An arginine on a loop, just ahead of an exposed hydrophobic strand, marked this site on a TrmH family RNA methyltransferase from an uncultured Acetatifactor species.

Target sequence: WVSDIFRNTSSVTVSRPILCVVERPAFRLEQLLDAPAPLFVVLEDLKDPGNLGTIVRTGEGAGVTGIIMSDKTVDIYNPKTIRATMGSIYRVPFVYAQDLPGAVRRMREKGISVYAARLDGETYYDSFCFQKGTAFLIGNEGRGLSGELTSCAESLLKIPMEGQVESLNAAVSAALLMYEAHRQRS

Starting minibinder: HHHDDDEKTRQYRVRITIGKNTLTLRFIVFPEPDDELPEEEKVKEDKRDVKKIAKLFAREFKKEHGGDPIMTLTKKGGPSETFREDDDN

Computed backbone of the complex, before any changes:
Amino acid sequence: WVSDIFRNTSSVTVSRPILCVVERPAFRLEQLLDAPAPLFVVLEDLKDPGNLGTIVRTGEGAGVTGIIMSDKTVDIYNPKTIRATMGSIYRVPFVYAQDLPGAVRRMREKGISVYAARLDGETYYDSFCFQKGTAFLIGNEGRGLSGELTSCAESLLKIPMEGQVESLNAAVSAALLMYEAHRQRS
Amino acid sequence: HHHDDDEKTRQYRVRITIGKNTLTLRFIVFPEPDDELPEEEKVKEDKRDVKKIAKLFAREFKKEHGGDPIMTLTKKGGPSETFREDDDN
């Protein structure tokens, strides 16, 4: 019906370039949790619209079940985010959760393994099995994950780094994790 | 004298409602080169065009759900206003 609406509105003449984006109906977390072997990326207070757009587009590529976000995470309908998704915003389910730790606990109750990426993680990310239900926690670009959300994780993992690099861009970190899960599931 | 007039997108939201059924539209207006109108006049032009587009969506929404659509237009950071399919403004 969204496609039909766009076709019917194409006959309206306006004097200036205007982009109209139809908001998707709200997703329900419980419906996404019931997917077979779900793959989630969980974003706590991600602030950069470009990072969010990249994560959404990469998520479609890696076959994620959905993107779960804290309420303080940047608006997915931000123009920079929409542009960066290149249409993936309409193909990848997403949820804003008021109680992100509660959402993660519900994931664990469903048997989904939850991983937090940390510099002080115990085991390299490619040593875990991501072939069953999996969720990756990605934190704020500056302060990372909160202690509360980190304590909800089943395991801490790390991405090995060379040189003087102490951290990667949040979207890059998410992409590495998503695509390692994709590789294992392929 | 800070630069609140720097070129940025102007953003609007229109919520179309028939009973419990809701369709929400986001509008992004890109700045045009050589547009020297005052910000207030740009917003007035935006709202006119946004309402034209929203009314077409309301007509299709009405076909799906029946009833009389009520539309609420909100400029990002500004107040809301309500309009209907048959309004001329």
């Amino acid at each position: 019906w969204v496609s039909d609406i766009f076709r019917n509105t194409s006959s309206v003449t306006v004097s200036r370039p205007i982009l109209c984006v139809v908001e998707r109906p709200a997703f329900r977390l419980e419906q996404l949790l019931d997917a077979p072997a779900p793959l989630f990326v969980v974003l706590e207070d991600l602030k950069d619209p470009g990072n969010l757009g990249t994560i959404v587009r990469t998520g479609e590529g890696a076959g994620v079940t959905g993107i779960i976000m804290s309420d303080k995470t940047v608006d997915i309908y931000n123009p920079k985010t929409i542009r960066a998704t290149m249409g993936s915003i309409y193909r990848v389910p997403f949820v804003y959760a008021q109680d992100l730790p509660g959402a993660v606990r519900r994931m664990r109750e469903k048997g989904i393994s939850v991983y937090a990426a940390r510099l002080d993680g115990e085991t390299y990310y490619d040593s875990f099995c991501f072939q069953k239900g999996t969720a990756f926690l990605i934190g704020n670009e500056g302060r990372g994950l909160s202690g509360e959300l980190t304590s909800c994780a089943e395991s801490l993992l790390k991405i090995p780094m060379e040189g003087q690099v102490e951290s990667l861009n949040a979207a890059v970190s998410a992409a590495l994790l998503m695509y390692e899960a994709h590789r294992q599931r392929s | 004298h800070h630069h609140d007039d720097d070129e940025k997108t102007r953003q609007y939201r229109v919520r179309i409602t028939i009973g419990k059924n809701t369709l929400t539209l986001r509008f992004i207006v890109f700045p045009e080169p050589d547009d020297e109108l005052p910000e207030e006049e740009k917003v007035k032009e935006d709202k006119r065009d946004v309402k034209k587009i929203a009314k077409l969506f309301a007509r299709e929404f009405k076909k799906e759900h029946g009833g009389d659509p009520i539309m609420t237009l909100t400029k990002k950071g500004g107040p809301s206003e309500t309009f209907r399919e048959d309004d001329d403004n």

Every structure and outcome here came from computer prediction, with nothing measured at the bench.

That arginine, the target's Arg16, initially formed salt bridges with the binder's Asp46 and Asp49. The binder's second strand made backbone hydrogen bonds to target Leu19, Val21 and Glu23, while its second helix covered the neighbouring hydrophobic surface. Each variant was made from the working design, the best so far, and compared with it.

Asparagine in place of Arg13, alanine in place of Thr24, tryptophan in place of Leu25 and glutamine in place of Arg26 made predicted binding far weaker. No reliable complex emerged, leaving the cause uncertain. Glutamine could not reproduce Arg26's salt bridges to target Glu23 and Asp75, and tryptophan may have crowded target Cys20 and Val22.

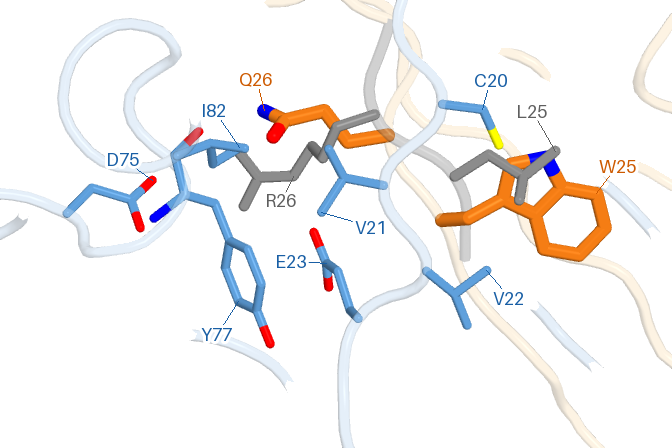
Glutamine in place of Arg26 and tryptophan in place of Leu25, near target Cys20, Val22, Glu23 and Asp75, with old side chains gray, new ones orange and target residues blue. Only one of the repeated predictions is pictured each time, with dashes for its possible hydrogen bonds; some don't hold up in repeat predictions, and the text doesn't count them.

The variant with valine in place of Leu25 and tyrosine in place of Phe57 was predicted to be better able to bind, and became the working design. Valine only grazed target Cys20 and Val22. Tyrosine kept phenylalanine's packing on both but lost target Ile5, Phe6 and Thr9, while binder Ile53 gained Ile18 and Cys20. A smaller strand residue, a shape well suited to β-structure, may have let the helix settle differently, though neither mutation was isolated.

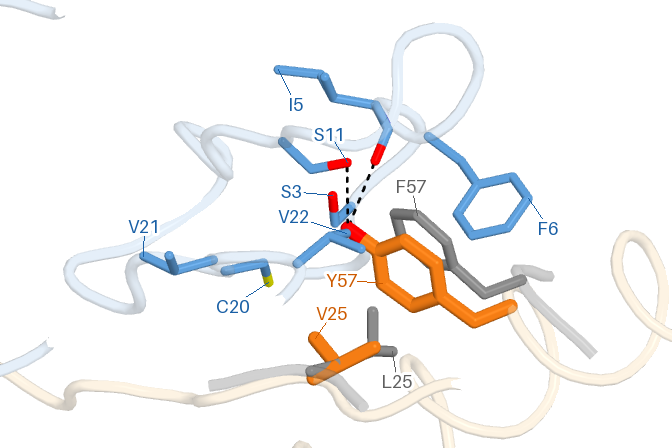
Tyrosine in place of Phe57 and valine in place of Leu25, with target Ile5, Phe6, Cys20 and Val22.

Carrying asparagine in place of His3 and isoleucine in place of Asp49, the binder bound much like the working design in the model, and was not kept. Position 3 had no lasting target contact. Isoleucine exchanged a salt bridge with target Arg16 for packing on Val14 and Arg16, perhaps an even trade.

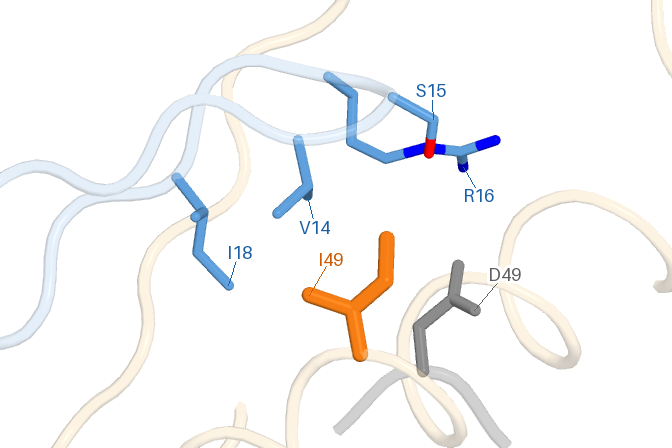
Isoleucine in place of Asp49, beside target Val14 and Arg16.

Incorporating isoleucine in place of Leu23 and tryptophan in place of Phe27 reduced predicted affinity. Isoleucine packed more closely on target Val22, and tryptophan still met Ile18 and Cys20. However, binder Ile53 lost Ile18 and Tyr57 lost Cys20, suggesting that the larger ring displaced its neighbours.

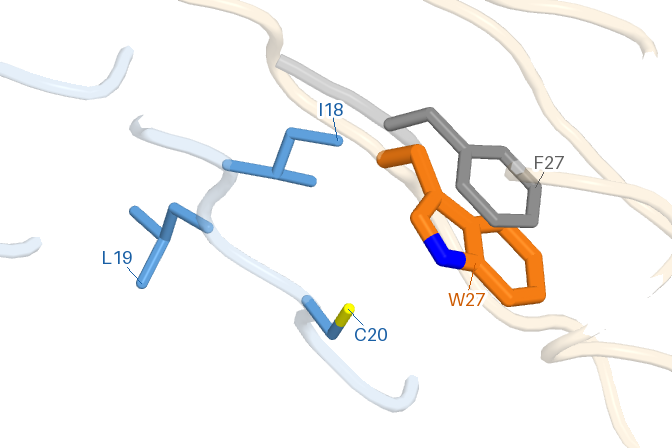
Tryptophan in place of Phe27, beside target Ile18 and Cys20.

Glutamate in place of Gln11, tyrosine in place of Arg13, phenylalanine in place of Tyr57 and glutamine in place of Glu60 made modelled binding weaker. Glutamate still lay against target Pro79, phenylalanine added Ile5, and position 60 stayed clear of the target. Arg13's salt bridge to target Glu23 disappeared, one plausible cost among several changes.

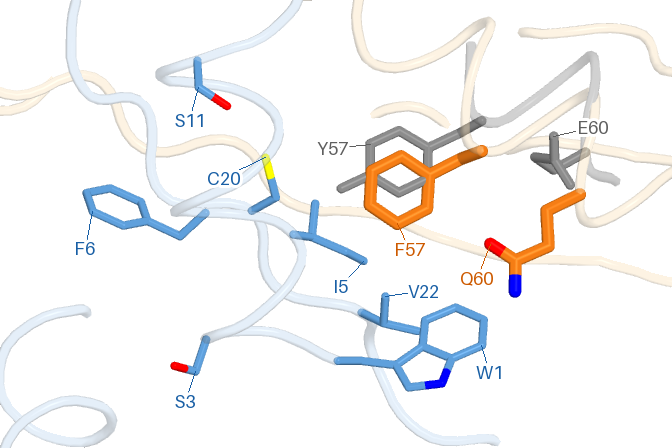
Phenylalanine in place of Tyr57 and glutamine in place of Glu60, with target Ile5, Cys20 and Val22.

Methionine in place of Arg26, with tyrosine in place of Phe30, was expected to leave the binder less able to bind. Methionine kept the backbone bond to target Val21 and packing on Tyr77, but had no charge for Glu23 and Asp75. Tyrosine also loosened the contact with target Leu19. A new bridge from binder Arg13 to Asp75 apparently did not compensate.

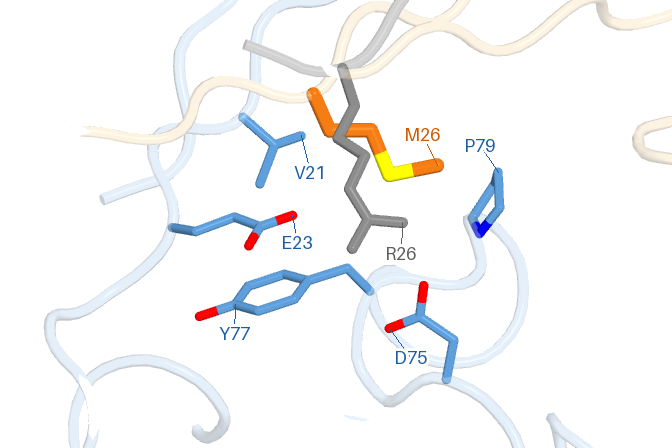
Methionine in place of Arg26, among target Val21, Glu23, Asp75 and Tyr77.

Carrying leucine in place of Gln11, glutamine in place of Arg26, isoleucine in place of Phe30 and asparagine in place of Asp49, the binder was predicted to bind far worse. Leucine preserved contact with target Pro79, and glutamine hydrogen-bonded to the backbone of Tyr77. Yet position 26 lost both salt bridges, position 30 left Leu19, and position 49 lost its bridge to Arg16, although binder Asp35 formed one. These losses probably added up.

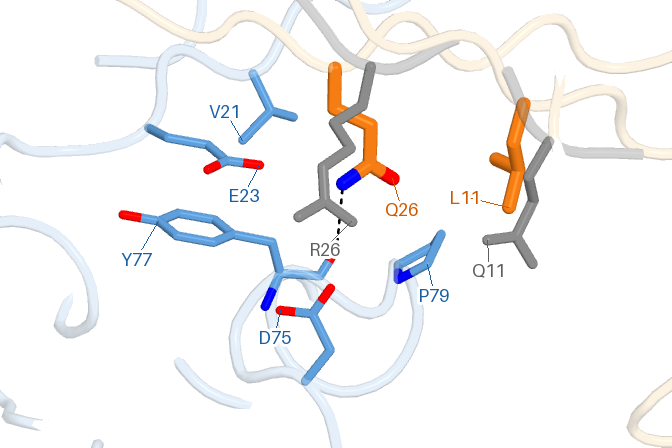
Glutamine in place of Arg26 and leucine in place of Gln11, with target Glu23, Asp75, Tyr77 and Pro79.

Incorporating methionine in place of both Ile28 and Ile53 left predicted affinity about the same, so the working design stood. Met28 kept target Leu19 and Pro79 and added Val21, while Met53 still packed on Ile18 and Cys20. Flexible hydrophobic side chains seemed able to do the isoleucines' jobs.

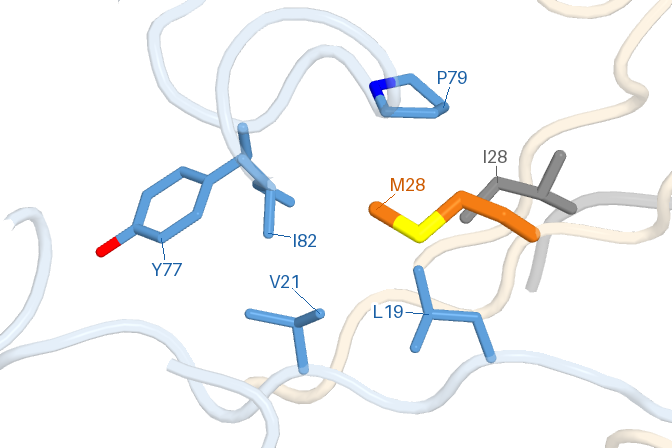
Methionine in place of Ile28, near target Leu19, Val21 and Pro79.

Tryptophan in place of Leu23, tyrosine in place of Val25, phenylalanine in place of Arg26 and valine in place of Ile53 made computed binding far weaker. The model found no dependable arrangement, so there were no new contacts to read. Added bulk along the pairing strand and the loss of Arg26's charge were both plausible causes.

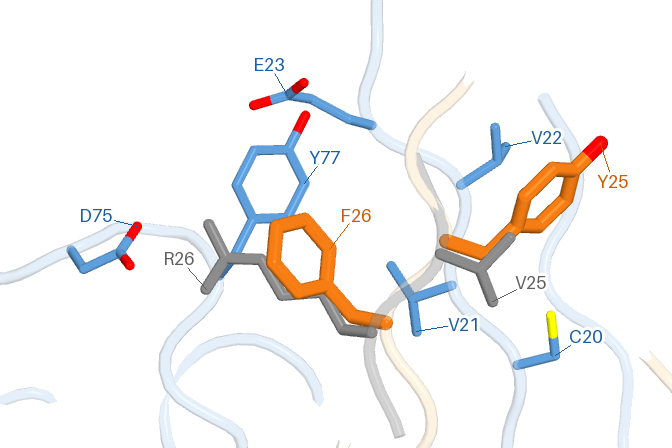
Phenylalanine in place of Arg26 and tyrosine in place of Val25, near target Cys20, Val22, Glu23 and Asp75.

The variant with tryptophan in place of Gln11, leucine in place of Phe27, leucine in place of Lys42 and glutamate in place of Lys76 was predicted to bind more strongly, and all four mutations were carried forward. Where glutamine had packed on target Pro79, tryptophan spread across Asp75, Asn78 and Pro79; flat aromatic rings often sit well against proline. Leu27 retained target Ile18 and Cys20 with less bulk. Leu42 merely brushed target Arg16, whose salt bridge passed from binder Asp49 to Asp35, and Glu76 made no steady contact. Positions 11 and 27 seemed the likeliest contributors, but could not be separated.

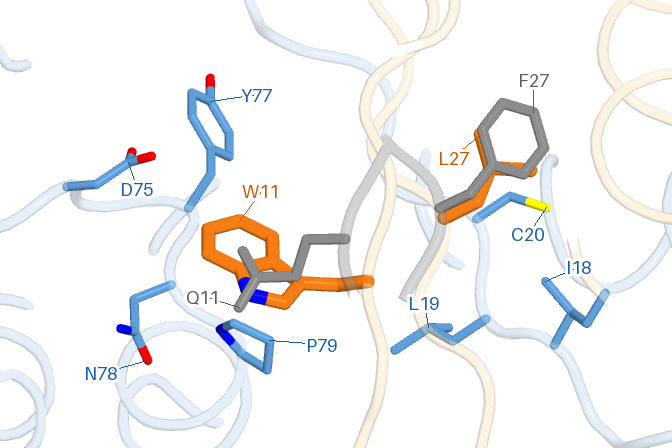
Leucine in place of Phe27 and tryptophan in place of Gln11, with target Ile18, Cys20, Asp75, Asn78 and Pro79.

Carrying phenylalanine in place of Leu27, glutamate in place of Asp35, lysine in place of Glu45 and phenylalanine in place of Tyr57, the binder bound worse in the model. Both phenylalanines preserved the existing packing. Positions 35 and 45 lost their bridges to target Arg16, and lysine put a positive charge beside it. Binder Asp46 and Asp49 took over the bridging, but Asp49 lost its hydrogen bonds to target Ser15. Charge repulsion may have contributed.

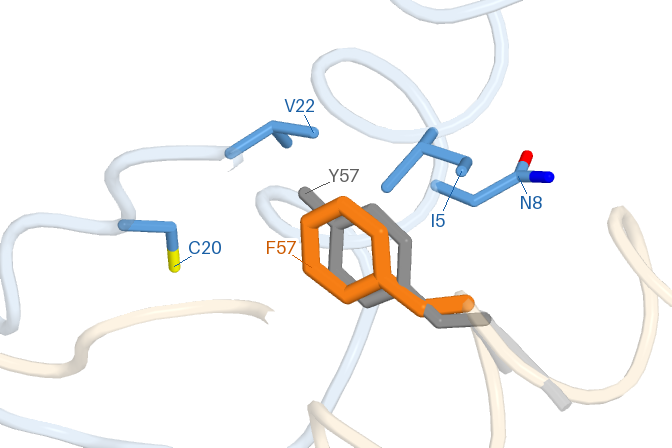
Phenylalanine in place of Tyr57, with target Ile5, Cys20 and Val22.

Incorporating glutamine in place of Trp11 and leucine in place of Val25 lowered expected affinity. Leucine packed more fully on target Cys20 and Val22, but glutamine only skimmed Tyr77 and Pro79, and binder Asp6 lost its salt bridge to target Arg83. Removing the broad ring probably loosened that end of the interface.

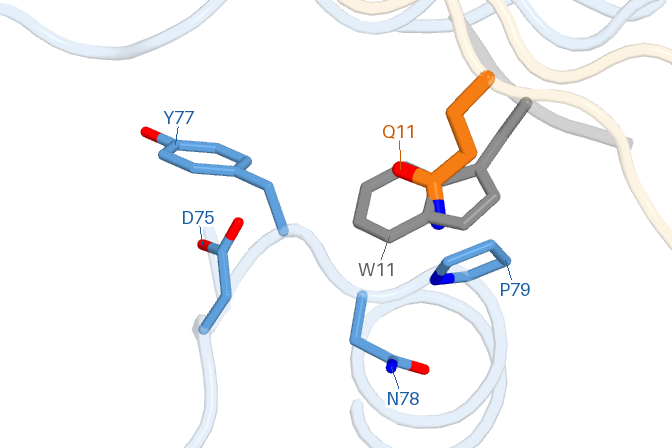
Glutamine in place of Trp11, near target Asp75, Tyr77, Asn78 and Pro79.

Phenylalanine in place of Leu27 and histidine in place of Tyr57 made predicted binding weaker. Phenylalanine met the same target residues as leucine, Ile18 and Cys20. The smaller, more polar histidine lost Cys20 and scarcely reached Val22, likely leaving that hydrophobic patch poorly covered.

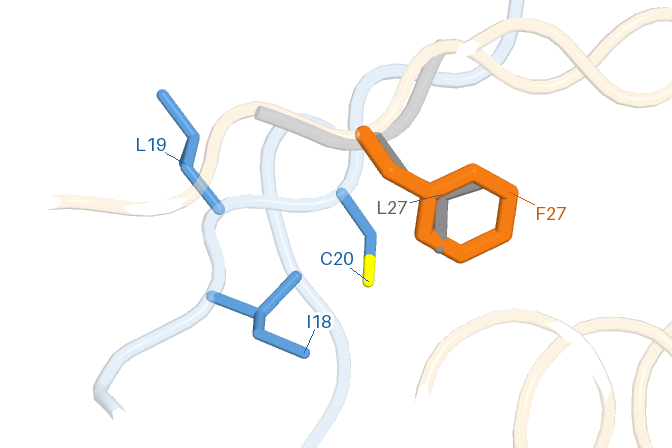
Phenylalanine in place of Leu27, beside target Ile18 and Cys20.

The variant with tryptophan in place of Ile28, serine in place of Asp35, glutamate in place of Leu37 and glutamine in place of Leu42 was expected to be about as able to bind, and was not adopted. Trp28 added target Tyr77 and Asn78, but binder Trp11 lost Asn78 and Pro79, as though the rings competed for one surface. Serine gave up a bridge to target Arg16, which positions 37 and 42 had hardly touched. Gains and losses may have cancelled.

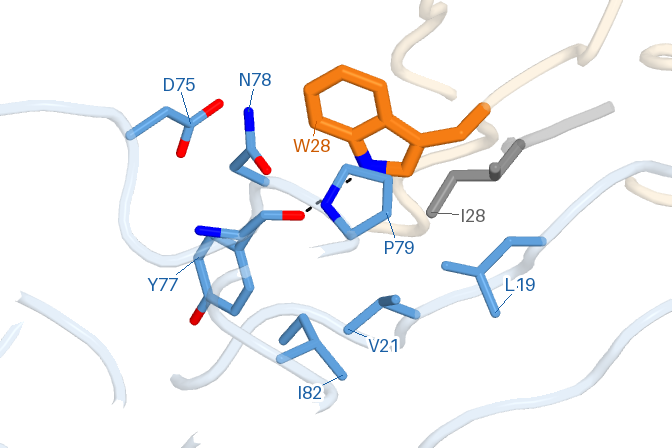
Tryptophan in place of Ile28, among target Leu19, Tyr77, Asn78 and Pro79.

Carrying glutamine in place of Trp11 and phenylalanine in place of Tyr57, the binder was predicted to bind worse. Glutamine again made only a glancing contact with target Pro79, and the bridge from binder Asp6 to target Arg83 again vanished. Phenylalanine kept target Cys20 and Val22 and added Ile5, so the contacts did not explain any preference for tyrosine.

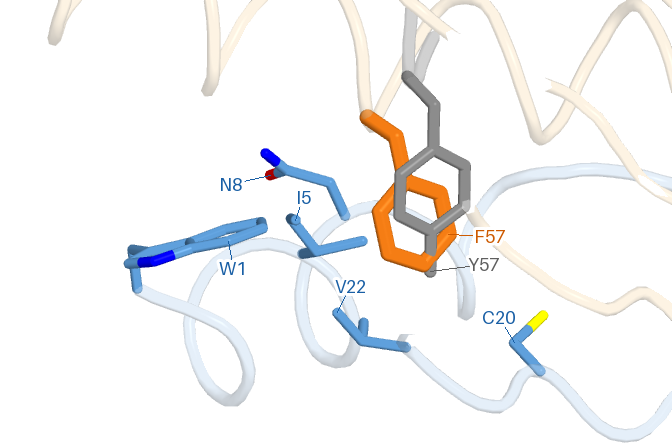
Phenylalanine in place of Tyr57, near target Ile5, Cys20 and Val22.

The best design overall therefore carried Trp11, Val25, Leu27, Leu42, Tyr57 and Glu76. Its interface was modelled with confidence, and its predicted binding was far better than the starting design's.

Final sequence: HHHDDDEKTRWYRVRITIGKNTLTVRLIVFPEPDDELPEEELVKEDKRDVKKIAKLYAREFKKEHGGDPIMTLTKEGGPSETFREDDDN

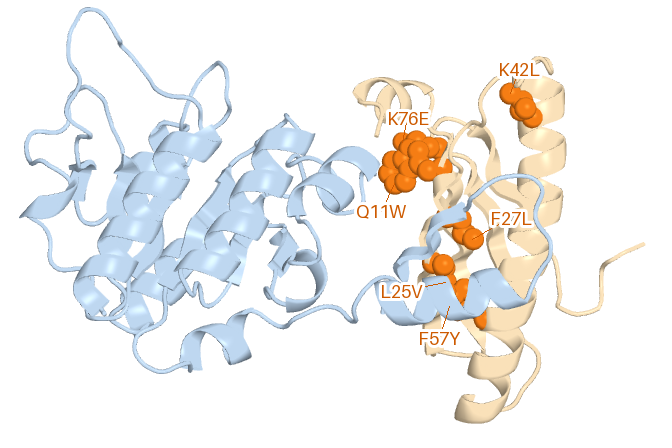
The final complex, with the target pale blue, the binder pale orange and side chains differing from the start as orange spheres.

The predictions favored a binder strand paired with the target's backbone from Pro17 to Glu23, with arginine at binder position 26 facing target Glu23 and Asp75. They favored tryptophan at 11 over target Pro79, and compact hydrophobic residues at 25 and 27, joined by isoleucine or methionine at 53 and tyrosine at 57, covering target Ile18, Cys20 and Val22. Position 28 accepted hydrophobic side chains of several sizes, and the acidic partners of target Arg16 could vary. The features to avoid, each seen only alongside other mutations, were an uncharged residue at 26, large rings at 25 or 27, a return to glutamine at 11, phenylalanine or histidine at 57, and lysine at 45 beside the target's arginine.